The starting design was an 87-residue helical minibinder, modelled against a MSMEG_0570 family nitrogen starvation response protein from Bacteroidota.

Target sequence, possibly one domain of the protein: MPEVNVTIEWPDKQKDSIYSPSTVLLQYIKSGDSLSIQDFDERISQALQLASQRVYERYGFECTSAMGELARLKARMASINDKNQLIKIL

Starting binder: SAELVRLLKRFARENRAQMLAIVKLGGFQDILNADPNSEMGRKMAAAEKKFKADPDIAALFKRKGYSDEDASFVFKHLMVQFKADNQ

Folding the sequences together gives this model.
Amino acid sequence: MPEVNVTIEWPDKQKDSIYSPSTVLLQYIKSGDSLSIQDFDERISQALQLASQRVYERYGFECTSAMGELARLKARMASINDKNQLIKIL
Amino acid sequence: SAELVRLLKRFARENRAQMLAIVKLGGFQDILNADPNSEMGRKMAAAEKKFKADPDIAALFKRKGYSDEDASFVFKHLMVQFKADNQ
């Protein structure tokens, strides 16, 4: 099962690398996109939950890395009050 | 599968000291993207070799049709979970 890392840029220009155990993440965010915090939250939640489901279907265990990554990203997004600020997908 | 989870728990129990030494060297991102030339990367590679050589694990993977890439992924998951459990 091919894993992937995607680099993003937070509104403050800080770069971050998002790990996914599945390339399904690439169906939800694409290099060159600029997404609001709200839009990114929705997309990353769906992508990492689906990635975790694929791990479960193949191996029978919950994917701690996918759910941990989602929790990490949600915590960062929760610290941003203006949900119209943009995240860039590099 | 329940069998895979039981084997992963047994492997972690039998190799606890080796796995603790690895997860103390870095964070989750270091495990996910381990530099093969780092101390952590070298120790992870040694533990991964031992994991893949385990007779019960190898037999299960053969029965399930899991590739070497599947085995590497499952090993990485085990290390991530072990770190989460032993923070």

The structures and effects on binding described here were a computer model's presumably reasonable guesses, and none was measured.

The binder sat mainly on its fifth helix. There, Asp70 formed a salt bridge with target Arg58 and a hydrogen bond with target Tyr59, while Phe73, Val74 and His77 gathered around target Phe61. Along the same helix, Lys76 paired with target Glu3, and Val80 and Gln81 met target Thr64. From the binder's first helix, Leu4 and Leu8 also reached target Phe61. From its second, Gln29 and Leu32 touched target Glu69 and Tyr19, respectively.

Every swap was made in the binder, on the running best, and only improvements were carried forward.

## Round 1: position 81

Judged against the running best, glutamine 81 to leucine was predicted to diminish binding. Gln81 had hydrogen-bonded to target Thr64, whereas leucine, with no polar group on its side chain, only grazed it. Binder Leu8 and Phe73 also lost their packing against target Phe61, so the cost may have extended beyond the missing bond.

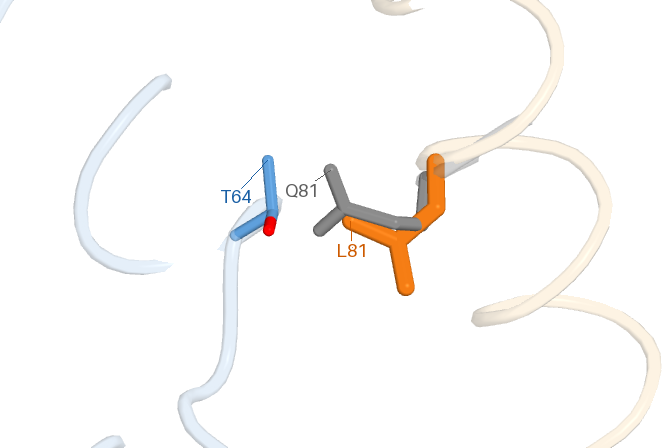
Glutamine 81 to leucine beside target Thr64, with the old side chain gray, the new one orange and target residues blue. The close-ups each come from a single predicted structure, whose polar contacts are dashed; some don't hold up in repeat predictions, and the text doesn't count them.

## Round 2: positions 70 and 73

The variant with aspartate 70 to glutamine and phenylalanine 73 to valine bound far more weakly than the running best in the prediction. It could not be placed on the target with confidence, leaving its contacts unknown. Glutamine lacked the charge that had paired with target Arg58, and valine was much smaller than the ring that had lain against target Pro21, Val55, Tyr59 and Phe61. Either change, or both, could have been responsible.

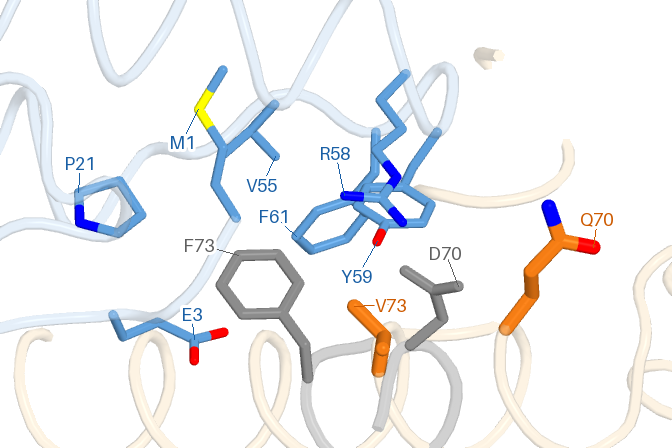
Aspartate 70 to glutamine and phenylalanine 73 to valine, with target Pro21, Val55, Arg58, Tyr59 and Phe61.

## Round 3: position 84

Carrying alanine 84 to lysine, the binder was expected to bind about as well as the running best. Both residues merely brushed target Thr64, and the added positive charge apparently found no partner.

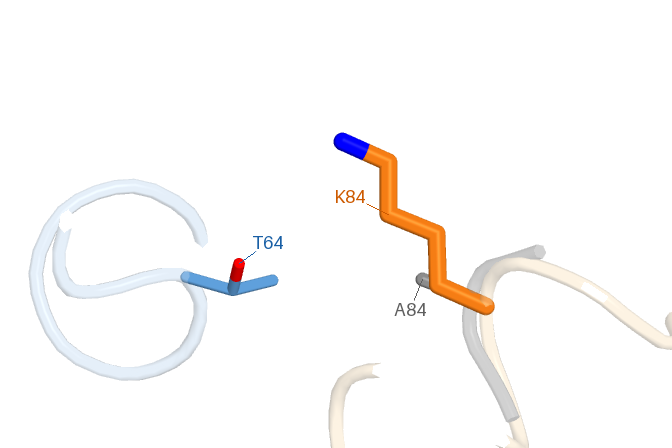
Alanine 84 to lysine near target Thr64.

## Round 4: positions 29 and 76

Against the running best, glutamine 29 to asparagine with lysine 76 to methionine conferred weaker predicted binding. Neither new residue kept a steady hold on the target. The shorter amide lost the hydrogen bond to target Glu69, and uncharged methionine lost the salt bridge to target Glu3. This round alone could not separate the two effects.

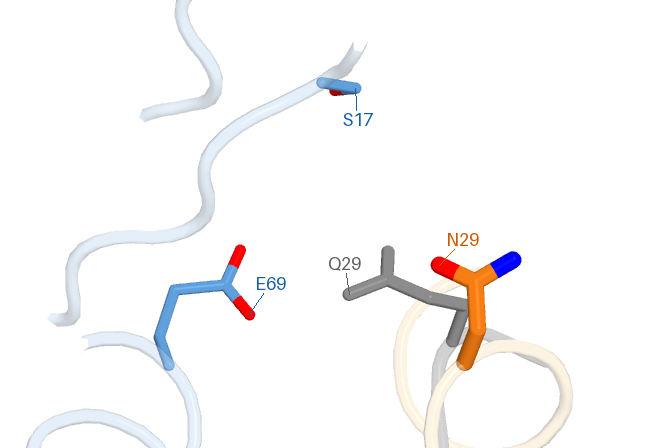
Glutamine 29 to asparagine, with target Ser17 and Glu69.

## Round 5: positions 29 and 32

The variant combining glutamine 29 to arginine and leucine 32 to alanine was computed to bind about the same as the running best. Arg29 made a salt bridge with target Glu69 and a hydrogen bond to the backbone of target Ser17, but sat near the like charge of target Arg72. Ala32 gave up leucine's packing against target Tyr19. Gains and losses may have cancelled.

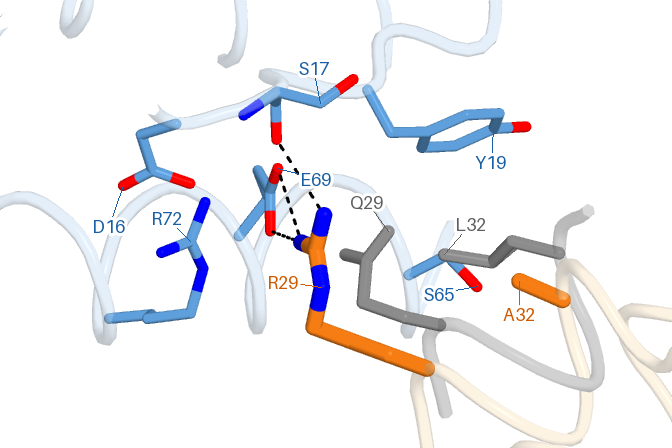
Glutamine 29 to arginine and leucine 32 to alanine, with target Ser17, Tyr19, Glu69 and Arg72.

## Round 6: positions 32 and 76

With leucine 32 to glutamine and lysine 76 to arginine, the binder was predicted to be little different from the running best. Gln32 still rested against target Tyr19 and added a hydrogen bond to target Ser65, while Arg76 preserved the salt bridge to target Glu3. Each replacement seemed able to do its predecessor's job.

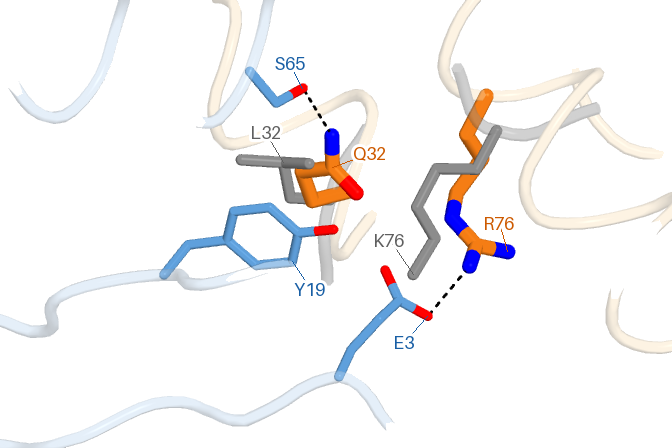
Leucine 32 to glutamine and lysine 76 to arginine, with target Glu3, Tyr19 and Ser65.

## Round 7: position 77

Judged against the running best, histidine 77 to glutamine improved predicted binding. Like histidine, glutamine packed against target Phe61, but it also hydrogen-bonded to target Tyr19 and Ser65. Its flexible amide probably reached these hydroxyl-bearing residues more readily than the ring could, outweighing binder Phe73's lost contact with target Phe61. The swap was carried forward.

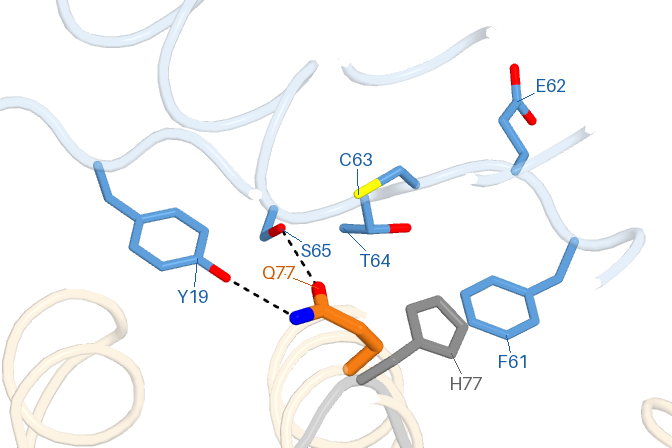
Histidine 77 to glutamine, with target residues including Tyr19, Phe61 and Ser65.

## Round 8: position 77

The glutamine 77 to leucine variant was modelled as binding far more weakly than the new running best. No reliable bound arrangement emerged. Leucine was similar in size but could not make glutamine's hydrogen bonds to target Tyr19 and Ser65, suggesting that this site needed polarity as well as bulk.

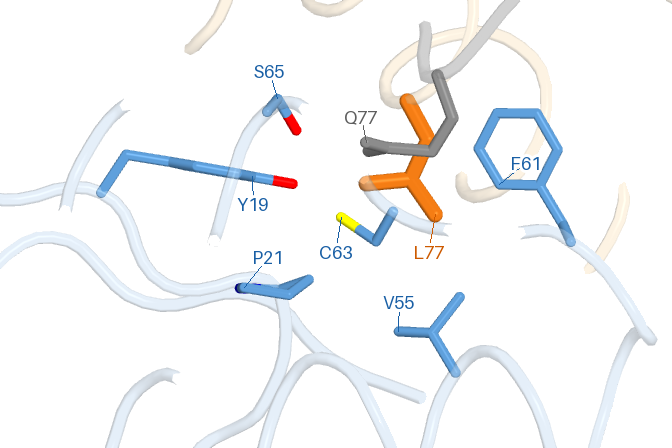
Glutamine 77 to leucine, with target residues including Tyr19, Phe61 and Ser65.

## Round 9: position 74

Carrying valine 74 to methionine, the design was expected to be a weaker binder than the running best. Both side chains lay against target Tyr59 and Phe61. However, binder Leu8 lost contact with target Phe61, while binder Lys76 gained one with target Tyr19. The longer methionine may have unsettled a patch that compact valine already filled.

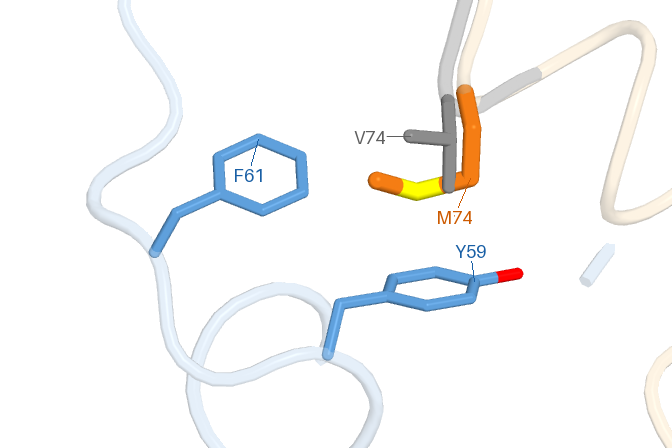
Valine 74 to methionine beside target Tyr59 and Phe61.

## Round 10: position 70

Relative to the running best, aspartate 70 to isoleucine diminished computed binding. Isoleucine still leaned on target Tyr59, but could neither hydrogen-bond to it nor pair with target Arg58. Binder Tyr66 also lost its hold on that arginine, and binder Phe73 traded contact with target Val55 for target Glu3. New packing between binder Val5 and target Phe61 apparently did not compensate.

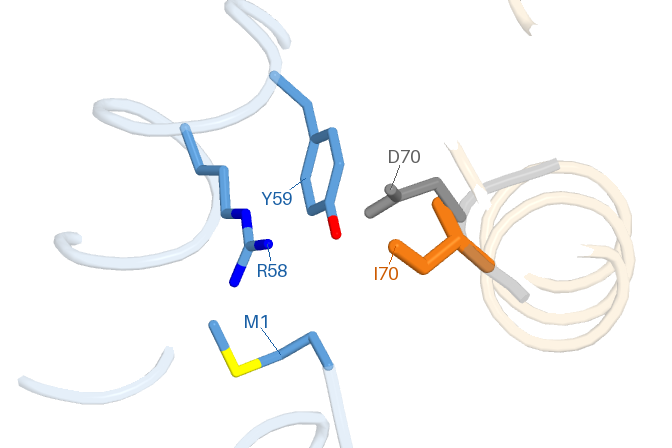
Aspartate 70 to isoleucine, with target Met1, Arg58 and Tyr59.

## Round 11: position 29

The glutamine 29 to serine variant and the running best were predicted to bind about equally. The short serine lost the hydrogen bond to target Glu69 and made no lasting contact in its place, implying that this bond had contributed little.

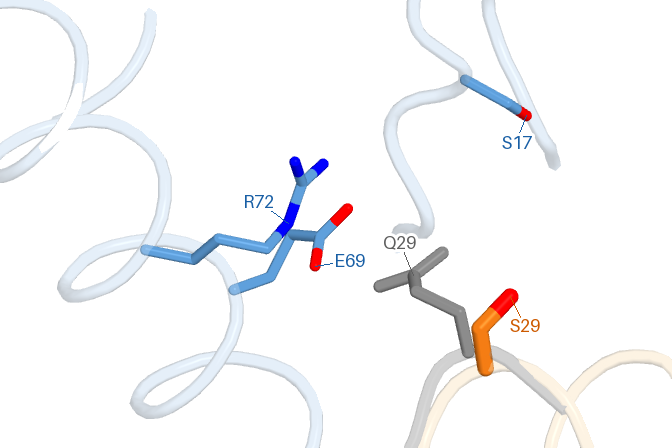
Glutamine 29 to serine, with target Ser17, Glu69 and Arg72.

## Round 12: positions 32 and 80

With leucine 32 to methionine and valine 80 to alanine, the design was modelled as a weaker binder than the running best. Met32 kept the contact with target Tyr19 and extended to target Ser65. Val80 had covered target Thr64 and Ser65, whereas alanine scarcely reached the serine. That lost packing was a plausible cause, though neither swap was tried alone.

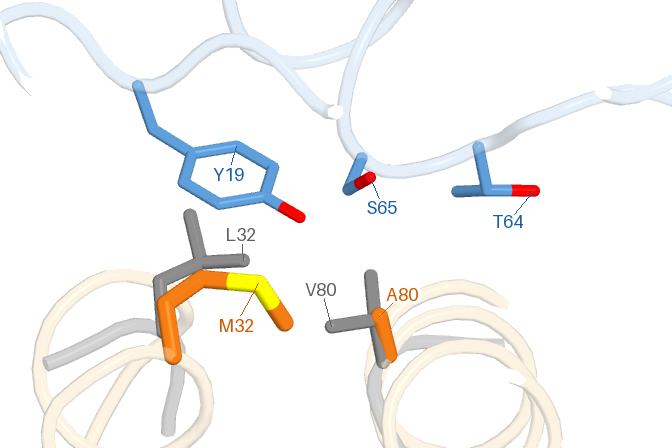
Leucine 32 to methionine and valine 80 to alanine, with target Tyr19, Thr64 and Ser65.

## Round 13: positions 23 and 28

Judged against the running best, valine 23 to alanine with phenylalanine 28 to methionine conferred improved predicted binding. Position 23 had no steady target contact before or after. Phe28 had none either, but Met28 settled against target Gly68, where the absence of a side chain left the helix surface open. Binder Gln29 now packed against target Arg72, and binder Leu32 against target Ser65. The second helix may have seated more closely, although the credit could not be divided between the swaps. Both were carried forward alongside Gln77.

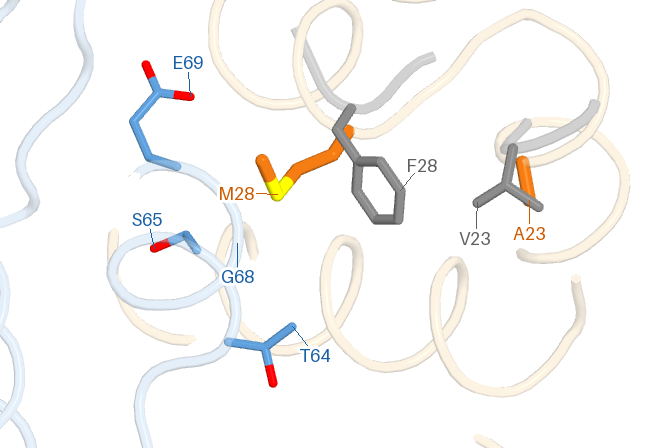
Valine 23 to alanine and phenylalanine 28 to methionine, with target Thr64, Ser65, Gly68 and Glu69.

## Round 14: position 4

The leucine 4 to methionine variant roughly matched the running best in computed binding. Methionine only skimmed target Tyr59 and Phe61, where leucine had packed, and the backbone hydrogen bond from binder Ser1 moved from target Tyr59 to Gly60. This end of the binder seemed to tolerate some rearrangement.

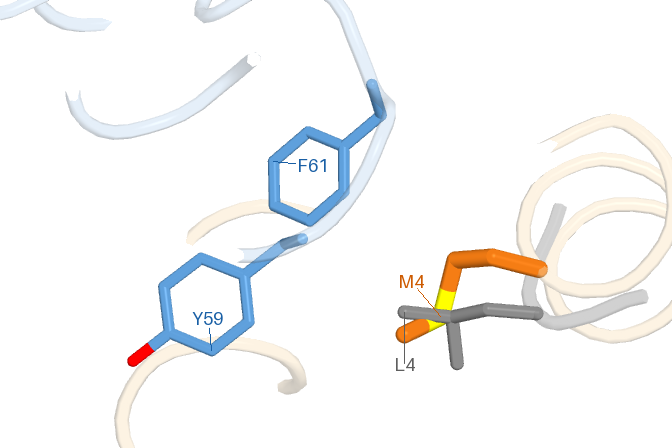
Leucine 4 to methionine beside target Tyr59 and Phe61.

## Round 15: position 29

Carrying glutamine 29 to asparagine, the binder was expected to hold about as well as the running best. It exchanged packing against target Arg72 for a hydrogen bond to target Glu69. This pointed to the removal of binder Lys76 as the likelier problem in round 4, although the surrounding design had since changed.

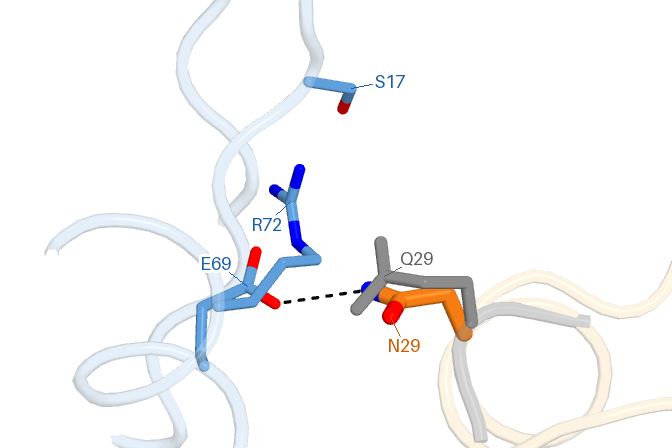
Glutamine 29 to asparagine, with target Ser17, Glu69 and Arg72.

## Round 16: positions 29 and 70

Against the running best, glutamine 29 to leucine with aspartate 70 to tryptophan greatly diminished predicted binding. Leu29 retained the contact with target Arg72. Trp70 lay against target Pro2 and Tyr59, without aspartate's salt bridge or hydrogen bond. Binder Tyr66 came away from target Arg58 and binder Leu4 from target Tyr59, while binder Phe73 picked up target Glu3. The losses clustered around the bulky tryptophan, making it the likelier cause, though it was not tested separately.

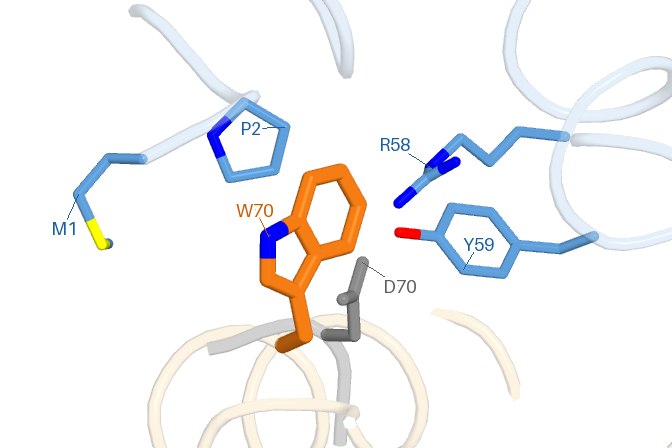
Aspartate 70 to tryptophan, with target Met1, Pro2, Arg58 and Tyr59.

## Round 17: position 28

The methionine 28 to arginine variant bound about the same as the running best in the model. Arginine kept the packing against target Gly68, hydrogen-bonded to its backbone and formed a salt bridge with target Glu69. Repulsion from nearby target Arg72 may have offset those additions.

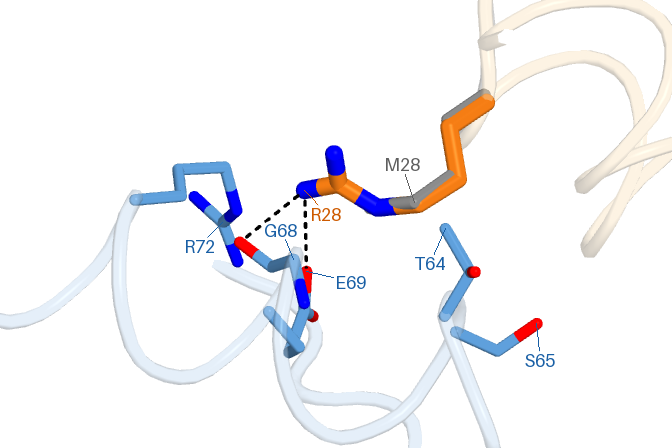
Methionine 28 to arginine, with target residues including Gly68, Glu69 and Arg72.

## Round 18: position 70

With aspartate 70 to alanine, the design was predicted to be a weaker binder than the running best. Alanine lost the salt bridge to target Arg58 and the hydrogen bond to target Tyr59, which it now hardly reached. Binder Met28 and Leu32 also lost their contacts with target Gly68 and Ser65, respectively. Since a small replacement had fared poorly as well as larger ones, aspartate's carboxylate probably mattered in its own right.

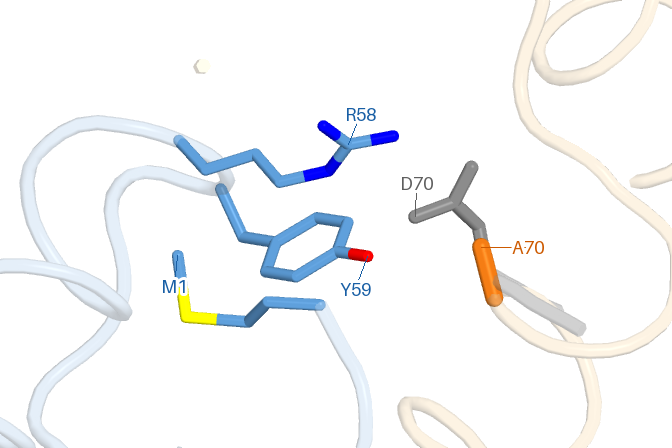
Aspartate 70 to alanine, with target Met1, Arg58 and Tyr59.

## The resulting design

The best design overall came from round 13 and carried valine 23 to alanine, phenylalanine 28 to methionine and histidine 77 to glutamine. It was predicted to bind far better than the start. Its confidently modelled interface also included a hydrogen bond from binder Asn33 to target Asn5.

Final binder: SAELVRLLKRFARENRAQMLAIAKLGGMQDILNADPNSEMGRKMAAAEKKFKADPDIAALFKRKGYSDEDASFVFKQLMVQFKADNQ

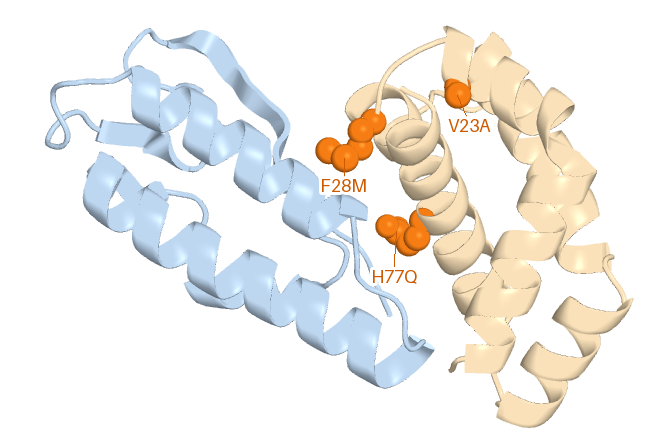
The final complex, with the target pale blue, the binder pale orange and the side chains that differ from the start as orange spheres.

## What the target wanted

The predictions favored two polar anchors on the binder's fifth helix: aspartate at 70 for target Arg58 and Tyr59, and glutamine at 77 for target Tyr19 and Ser65. They also preferred compact valine at 74 against target Tyr59 and Phe61, and hydrogen-bonding glutamine at 81 for target Thr64. Paired swaps gave less certain support for an aromatic ring at 73, a positive charge at 76 facing target Glu3, and valine's bulk at 80.

On the binder's second helix, the predictions favored a long, flexible side chain at 28 over target Gly68, either methionine or arginine, seen only together with alanine at 23 in the first helix. Binder positions 4, 29, 32 and 84 tolerated some change without gain. The changes to avoid, by these predictions, were nonpolar replacements at 70, 77 and 81, and the longer methionine at 74.